# Antibody variants against a bacterial monooxygenase family protein

The target was a bacterial protein of the antibiotic biosynthesis monooxygenase family. The site was a largely helical surface mixing hydrophobic and polar side chains, and the binder was an antibody Fv.

Target sequence: MASQIYRVDKFIVPAAAQQEFLARVRSTHALLRSLPGCTQELVLEQTSGPGSYNYVTVLGWADLASIEAAKIAARTLHAQTDFHPQEMFNRLGIQADLGNYQALELSV

Starting design: VH: QVQLQESGPGLVKPSQTLSLTCSFSGFSLSELLERVGWIRQPSGKGLEWLAHIFSDDLKSYNPSLKSRLTISKDTSKNQVSLKITSVTAADTAVYFCAHSNFLSLDKGYWGQGTLVTVSS VL: DIQMTQSTSSLSASVGDRVTITCRASQSIEGFLNWYQQKPGKAVKLLIYYASKLGSGVPSRFSGSGSGTDYTLTISSLQQEDFATYFCQQLKTSSTTFGQGTKLEIK

In silico complex, binder last:
Amino acid sequence: MASQIYRVDKFIVPAAAQQEFLARVRSTHALLRSLPGCTQELVLEQTSGPGSYNYVTVLGWADLASIEAAKIAARTLHAQTDFHPQEMFNRLGIQADLGNYQALELSV
Amino acid sequence: QVQLQESGPGLVKPSQTLSLTCSFSGFSLSELLERVGWIRQPSGKGLEWLAHIFSDDLKSYNPSLKSRLTISKDTSKNQVSLKITSVTAADTAVYFCAHSNFLSLDKGYWGQGTLVTVSS
Amino acid sequence: DIQMTQSTSSLSASVGDRVTITCRASQSIEGFLNWYQQKPGKAVKLLIYYASKLGSGVPSRFSGSGSGTDYTLTISSLQQEDFATYFCQQLKTSSTTFGQGTKLEIK
Repeated sequence: MASQIYRVDKFIVPAAAQQEFLARVRSTHALLRSLPGCTQELVLEQTSGPGSYNYVTVLGWADLASIEAAKIAARTLHAQTDFHPQEMFNRLGIQADLGNYQALELSV
Repeated sequence: QVQLQESGPGLVKPSQTLSLTCSFSGFSLSELLERVGWIRQPSGKGLEWLAHIFSDDLKSYNPSLKSRLTISKDTSKNQVSLKITSVTAADTAVYFCAHSNFLSLDKGYWGQGTLVTVSS
Repeated sequence: DIQMTQSTSSLSASVGDRVTITCRASQSIEGFLNWYQQKPGKAVKLLIYYASKLGSGVPSRFSGSGSGTDYTLTISSLQQEDFATYFCQQLKTSSTTFGQGTKLEIK
């Protein structure tokens, strides 16, 4: 049985970079949350704690086909709007930790 | 169902400004992730992309023609316009408008095209 | 700009034939390629998107393949309504470009 799949990206975003970073998250997530198979969409800002990531984005997907379609759609949007995420990260000093995760059910 | 129809002057004299309108139905540029573009085809030749406009008013232009092109939209009339300044015989072509939406990459709709001839 | 080349400008074939049309990019386009069908007096029709995915309402006799710089459109069994001009488009960049087209004619 397929558990829900989550794409969880974690970022260290310098203060000077936040406006441009969040504008790009807004536009990309407007696409992704509207796709069939998107089960959850969150953009999180750190309020406290010792962790180094001040932003985390979460996208839930119903299955692998949905995540593949989402990847194609996002890459197409970025290509057609001349957006290159790695170039933005390098220019603005943003560090990213990108990952896919599977939901686990843990007994109490 | 998405439909697009181009309209233009048919004949334009050299050095004048060519104005084209795309009237459409089946979608609205007030909705997210909608895109309308202009493509032209000179007789017996290939297709040349001119410009795109997005529902959020982001615009892209063919770099070789950018100084002569202006794309705009009128969301309330479901129209997109293209202006080409300082036309020459090289601008004689069939002009198409086309629609796509980033949520549905499997769909792409084109109008039937309108011929514009640049001649004295 | 990324140049798209369709080396064959016209191709003759008969109903029932298997037909392939090729398109080559001047640099890798990573599968960001569409195929279109154009008939005189008709709206251009999307056939294939993202190199190999079938457009909405497109018959399954059409297929696309390829990667990097080299891409192919295949019609597995040619029908009377398939005689048209076919062209590719790269979407790797916002400055999108088209191949010059391949006209498919009755033999």

Structures and binding outcomes alike were predictions from modeling, and none was measured. Numbering runs sequentially along each chain rather than by an antibody scheme. Binder residues carry VH or VL, and unprefixed residues belong to the target.

In the starting model, VH L33 and VH L103 lay against L31, while VH F102, VH L105, VL F32 and VL Y50 shared the stretch from I72 to L77. Q80 formed hydrogen bonds with VH R35 and the backbone of CDR-L3.

## Round 1: VL L91N

VL L91N left predicted affinity about level with the start, which remained the running best. This CDR-L3 leucine had rested against Q80 and made a backbone hydrogen bond to it. Asparagine kept only the bond, suggesting that the leucine's packing mattered little.

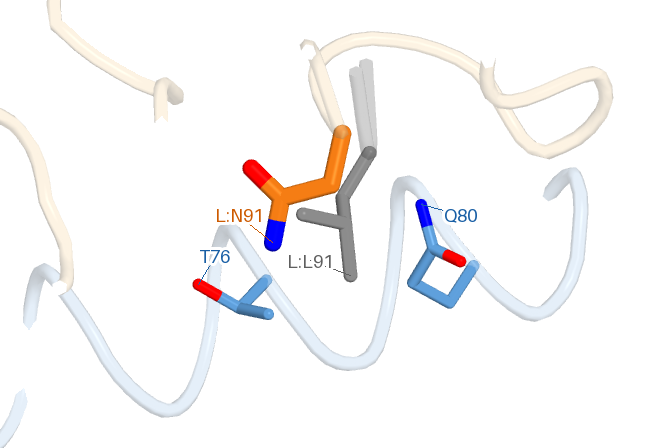
VL L91N near T76 and Q80, with the old side chain gray, the new one orange and target residues blue. Here and below, any dashes link polar atoms that lie close in one sampled model; a bond that most other predictions lack is treated as absent in the text.

## Round 2: VL K53Y/S94P

VL K53Y/S94P had higher predicted affinity than the running best and was carried forward. In CDR-L2, tyrosine lay against I72 as lysine had, offering it a broader, uncharged surface. In CDR-L3, proline touched Q80 and D82 but gave up serine's hydrogen bonds to D82 and the A79 backbone. VL F32 also gained contact with A79, and VL Y50 a hydrogen bond to R75. Neither replacement could be credited alone.

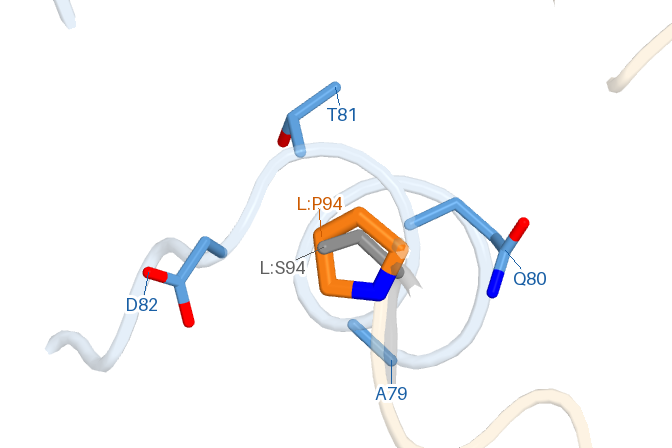
VL S94P beside A79, Q80, T81 and D82.

## Round 3: VL F32L/P94L

For predicted binding, VL F32L/P94L was very harmful. The CDR-L1 phenylalanine had covered R75, T76 and A79, whereas leucine met only I72. VL L94 kept proline's contacts with Q80 and D82. Although VL Y50 gained T76, VH L103 lost S34 and L35, and VH L105 lost I72, so the pair may have disturbed the seating of both chains.

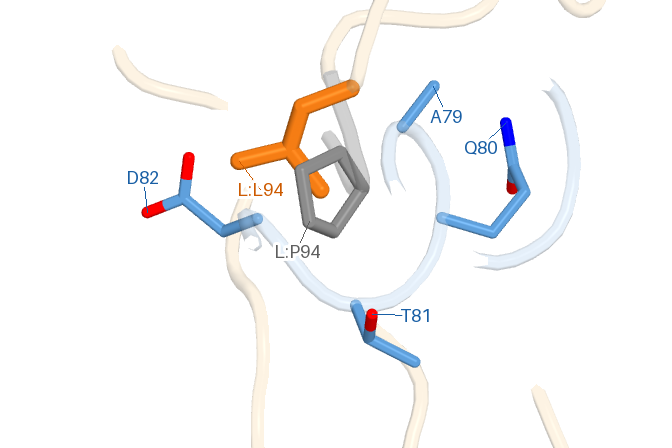
VL P94L beside A79, Q80, T81 and D82.

## Round 4: VH L105Y/VL P94H

Compared with the running best, VH L105Y/VL P94H produced much looser modeled binding. The CDR-H3 leucine had fitted against I72 and T76, and the proline against Q80 and D82. The variant could not be placed reliably on the target, so crowding by the larger rings was only a possible explanation.

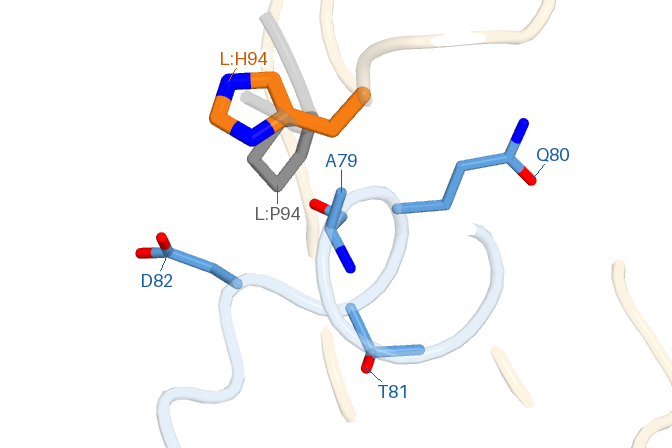
VL P94H with target residues A79 through D82.

## Round 5: VH R35N/VL K92Q

VH R35N/VL K92Q brought a loss in predicted affinity. The CDR-H1 arginine had hydrogen-bonded to Q80, while the shorter asparagine found no stable contact. VL K92 in CDR-L3 had only grazed A79, Q80 and H84, and glutamine grazed just A79. The missing hydrogen bond seemed the likelier cause, though the edits were not separated.

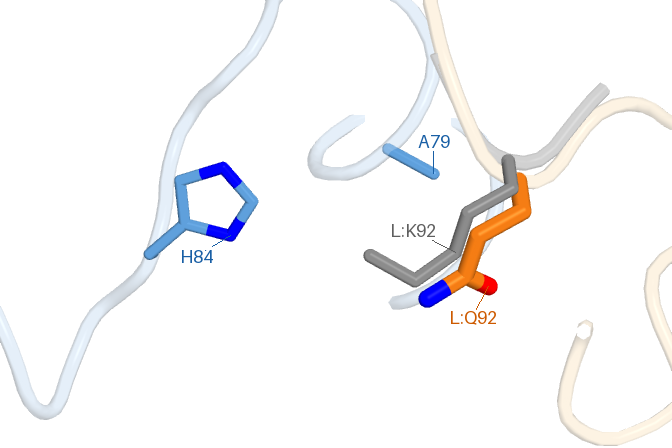
VL K92Q near A79 and H84.

## Round 6: VH L33D/VL L91I

The computed affinity of VH L33D/VL L91I was far lower than that of the running best, and no dependable pose emerged. VH L33 in CDR-H1 had leaned on L31, a nonpolar partner poorly suited to aspartate's charge. VL L91 had tolerated asparagine, but isoleucine branches close to the backbone and might have disturbed the hydrogen bond to Q80.

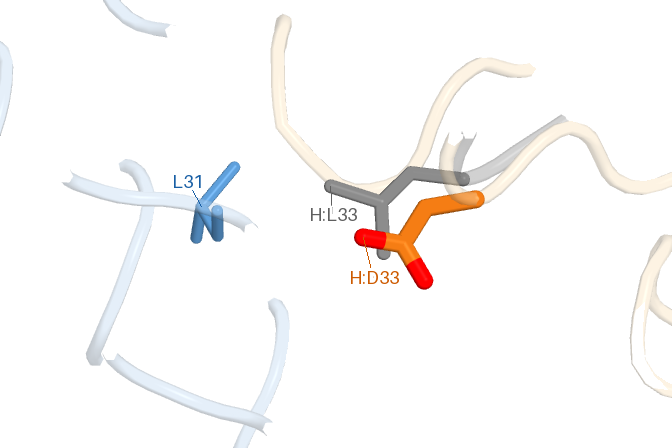
VH L33D near L31, with the variant laid onto the earlier design's pose.

## Round 7: VL Y50G

VL Y50G was severely harmful to predicted binding. This CDR-L2 tyrosine had packed against I72 and hydrogen-bonded to R75, and glycine held no lasting contact. VH L103 also lost L35, and VH L105 lost I72. As a lone replacement, it isolated the value of a side chain that apparently both engaged the helix and helped keep CDR-H3 seated.

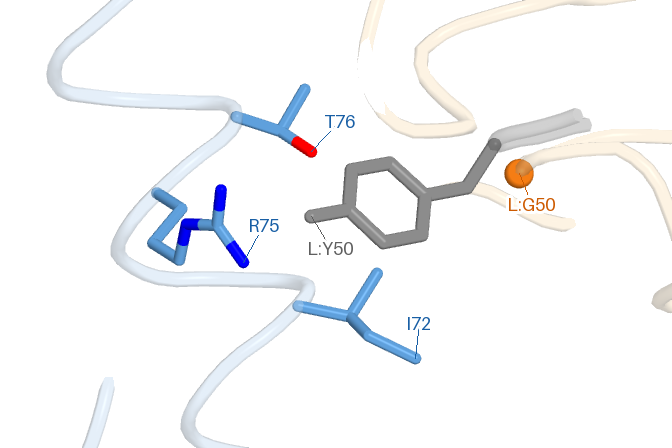
VL Y50G beside I72, R75 and T76.

## Round 8: VH L103M/L105E

Against the running best, VH L103M/L105E was predicted to bind much more loosely. These CDR-H3 leucines had spanned the site, VH L103 on L31, S34 and L35, and VH L105 on I72 and T76. The variant's placement was uncertain. Burying glutamate beside I72 would plausibly be costly, but the more flexible methionine could also have contributed.

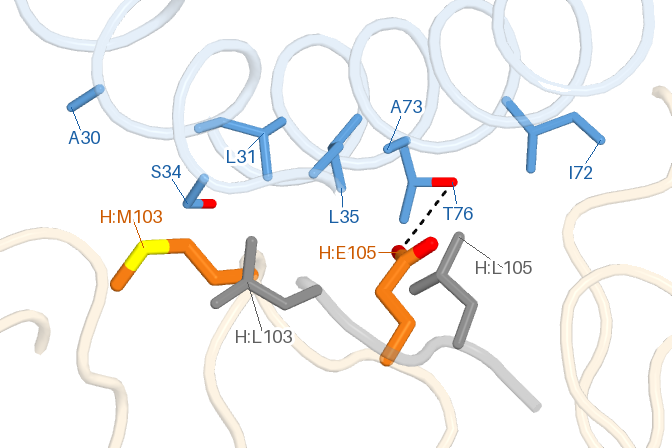
VH L103M/L105E with target residues including L31, S34, L35, I72 and T76.

## Round 9: VH F54V/F102L

VH F54V/F102L led to a large loss in predicted affinity. In CDR-H3, leucine retained phenylalanine's contacts with T76 and L77 but no longer reached Q80. In CDR-H2, valine lost a faint touch on Q80 and T81. VH L103 also parted from L35. Together, the smaller side chains probably left Q80 less well enclosed.

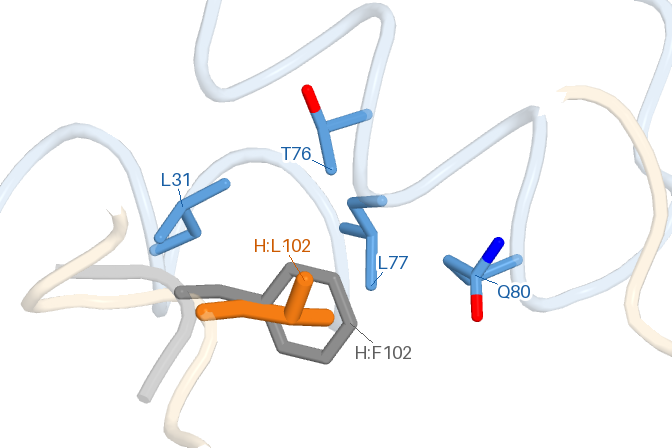
VH F102L among L31, T76, L77 and Q80.

## Round 10: VH L105S/VL Y50G

VH L105S/VL Y50G had far lower modeled affinity than the running best and yielded no trustworthy pose. Both original side chains had covered I72, with the leucine also meeting T76 and the tyrosine bonding to R75. Since VL Y50G had been very damaging alone, the serine's share remained unknown.

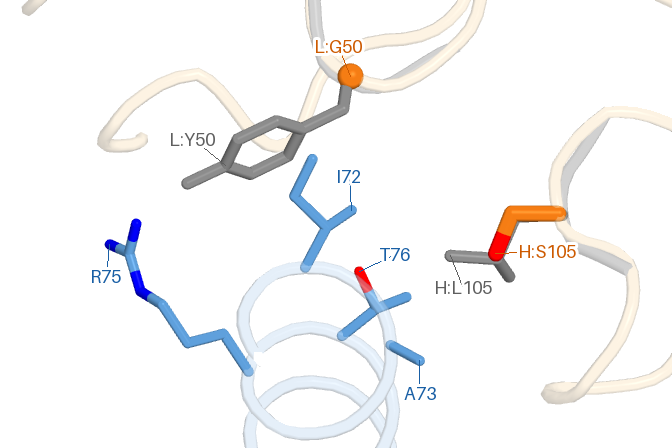
VH L105S/VL Y50G laid onto the earlier design's pose, near I72, A73, R75 and T76.

## Round 11: VH H52L/VL T93W

For computed binding, VH H52L/VL T93W was strongly detrimental. In CDR-H2, histidine and leucine both merely brushed Q80. In CDR-L3, tryptophan lost the backbone hydrogen bond that threonine had made to Q80, and only skimmed A79 and Q80. Its bulk may have displaced the loop, although an effect of the VH replacement could not be excluded.

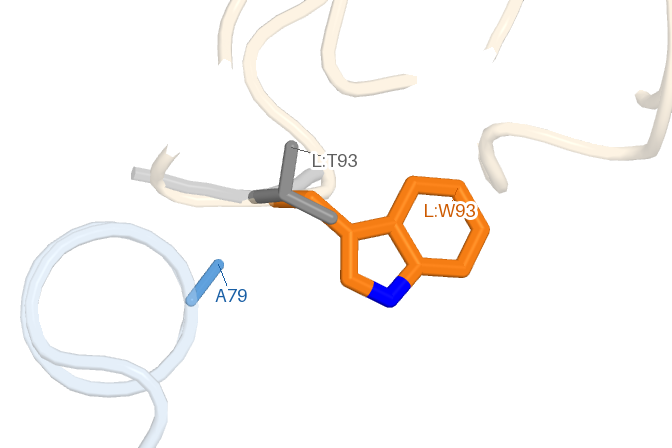
VL T93W near A79.

## Round 12: VH F102T/VL F32W

Relative to the running best, VH F102T/VL F32W gave much weaker predicted binding, with no reliable placement. VH F102 had covered T76, L77 and Q80, and VL F32 had covered R75, T76 and A79. Threonine may have left a gap, or tryptophan may have been too large for its space.

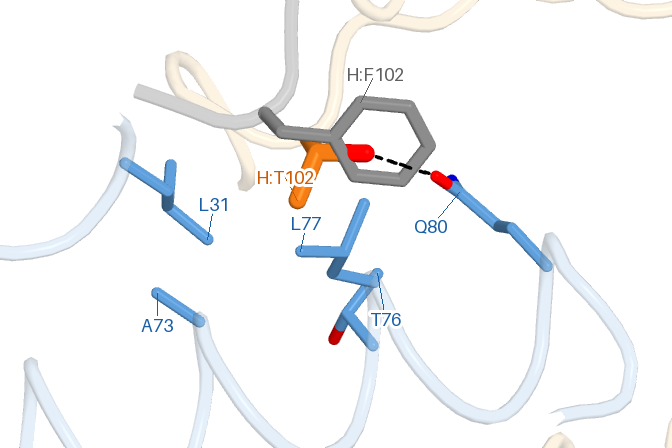
VH F102T among L31, A73, T76, L77 and Q80.

## Round 13: VL Y50W/T93H

VL Y50W/T93H caused a steep drop in predicted affinity. Tryptophan still lay against I72 but lacked tyrosine's hydrogen bond to R75, while histidine preserved the backbone bond to Q80. This suggested that aromatic packing alone was insufficient at VL position 50, though histidine might have carried a cost of its own.

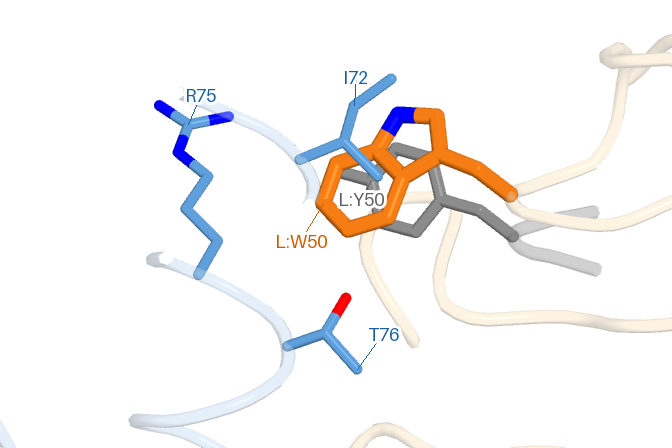
VL Y50W beside I72, R75 and T76.

## Round 14: VH L33F/VL P94S

VH L33F/VL P94S showed higher computed affinity than the running best and took its place. Leucine had touched only L31, whereas phenylalanine reached A30, L31 and L77, bridging nonpolar residues from both helical stretches. The return to serine restored the hydrogen bonds to D82 and the A79 backbone while keeping contact with Q80. Both changes looked useful, but their shares were unresolved.

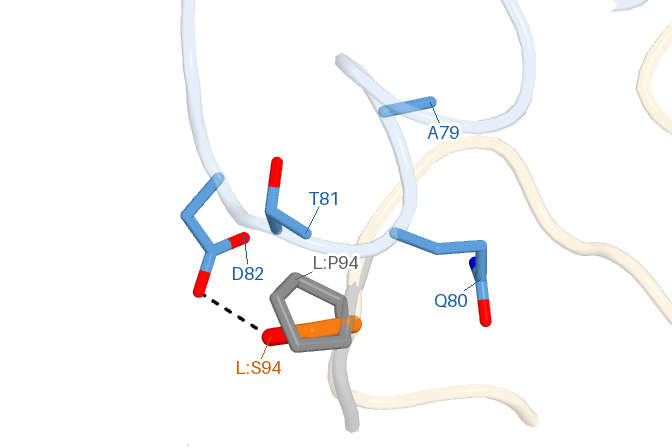
VL P94S beside A79, Q80, T81 and D82.

## Round 15: VH F33L/L105E

VH F33L/L105E did great harm to modeled binding, and the pose became uncertain. It removed the ring covering A30, L31 and L77 and put a charge where leucine had met I72 and T76. Earlier designs had docked with VH L33, while both variants containing VH E105 fared badly, making glutamate the stronger suspect.

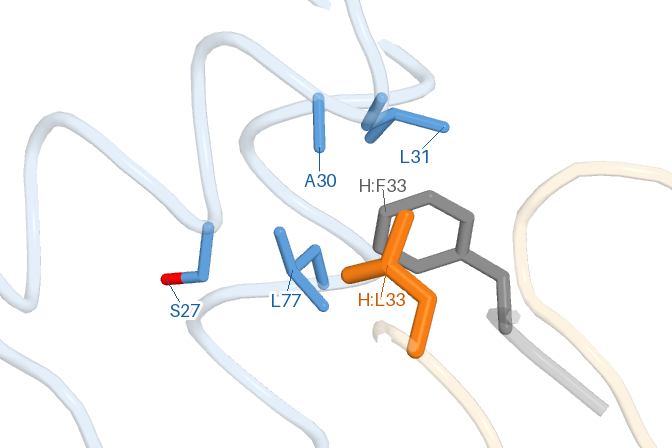
VH F33L near S27, A30, L31 and L77.

## Round 16: VH F33R

Compared with the running best, VH F33R produced looser predicted binding. Arginine kept contact with L31 and hydrogen-bonded to the A30 backbone, but lost the packing against A30 and L77. The new polar bond apparently did not repay the lost hydrophobic coverage.

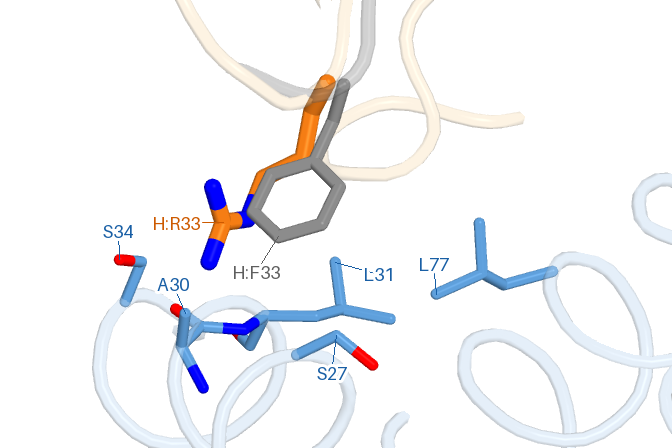
VH F33R near S27, A30, L31, S34 and L77.

## Round 17: VH S100M

VH S100M brought a gain in predicted affinity and was kept. Neither serine nor methionine at this CDR-H3 position touched the target consistently, so the contacts did not explain the result. Methionine may have supported the loop through packing within the antibody.

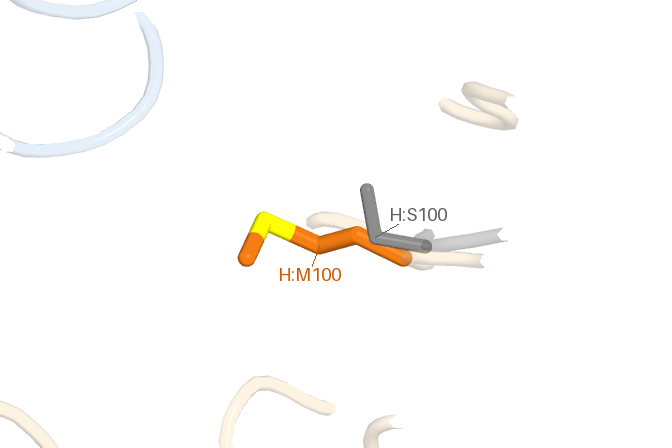
VH S100M, with no target residue close enough to be drawn.

## Overall best: VH L33F/S100M/VL K53Y

The highest-ranked design carried VH L33F, VH S100M and VL K53Y, with VL position 94 back at serine. Its predicted binding was far better than that of the start. Its confidently modeled interface also included a hydrogen bond from VL Y53 to E68 and a salt bridge between VL E30 and R75.

Final design: VH: QVQLQESGPGLVKPSQTLSLTCSFSGFSLSELFERVGWIRQPSGKGLEWLAHIFSDDLKSYNPSLKSRLTISKDTSKNQVSLKITSVTAADTAVYFCAHMNFLSLDKGYWGQGTLVTVSS VL: DIQMTQSTSSLSASVGDRVTITCRASQSIEGFLNWYQQKPGKAVKLLIYYASYLGSGVPSRFSGSGSGTDYTLTISSLQQEDFATYFCQQLKTSSTTFGQGTKLEIK

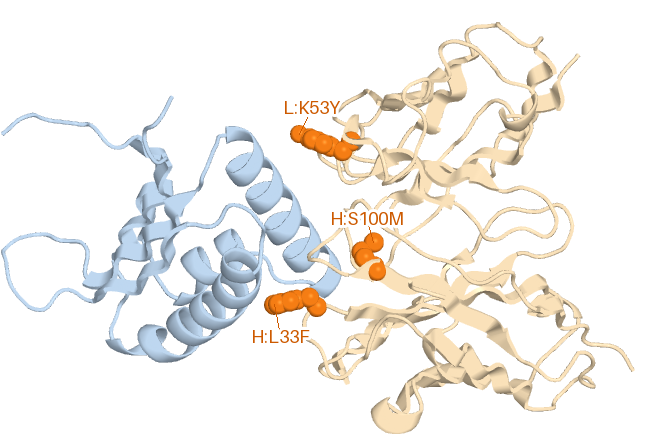
The whole final complex, with the target pale blue, the binder pale orange and side chains that differ from the start as orange spheres.

## What this target wants from a binder

The predictions favored hydrophobic coverage of the helices: phenylalanine at VH 33 over A30, L31 and L77, leucine at VH 103 over L31 and L35, and leucine at VH 105 over I72 and T76. Phenylalanines at VH 102 and VL 32 shared T76. Tyrosines at VL 50 and VL 53 combined packing on I72 with hydrogen bonds to charged neighbors. Of these positions, only VH 33 and VL 50 were tested singly.

Around Q80, the favored design offered hydrogen bonds from arginine at VH 35 and the backbone at VL 91 and VL 93, with serine at VL 94 engaging A79 and D82. Away from direct contact, methionine was preferred to serine at VH 100.

The predictions argued against charge at VH 33 or VH 105, shrinking the contacting aromatics, and giving up the hydrogen bonds to R75 or Q80. Extra bulk was no general remedy, as every variant that introduced tryptophan ranked far lower, though always alongside another replacement.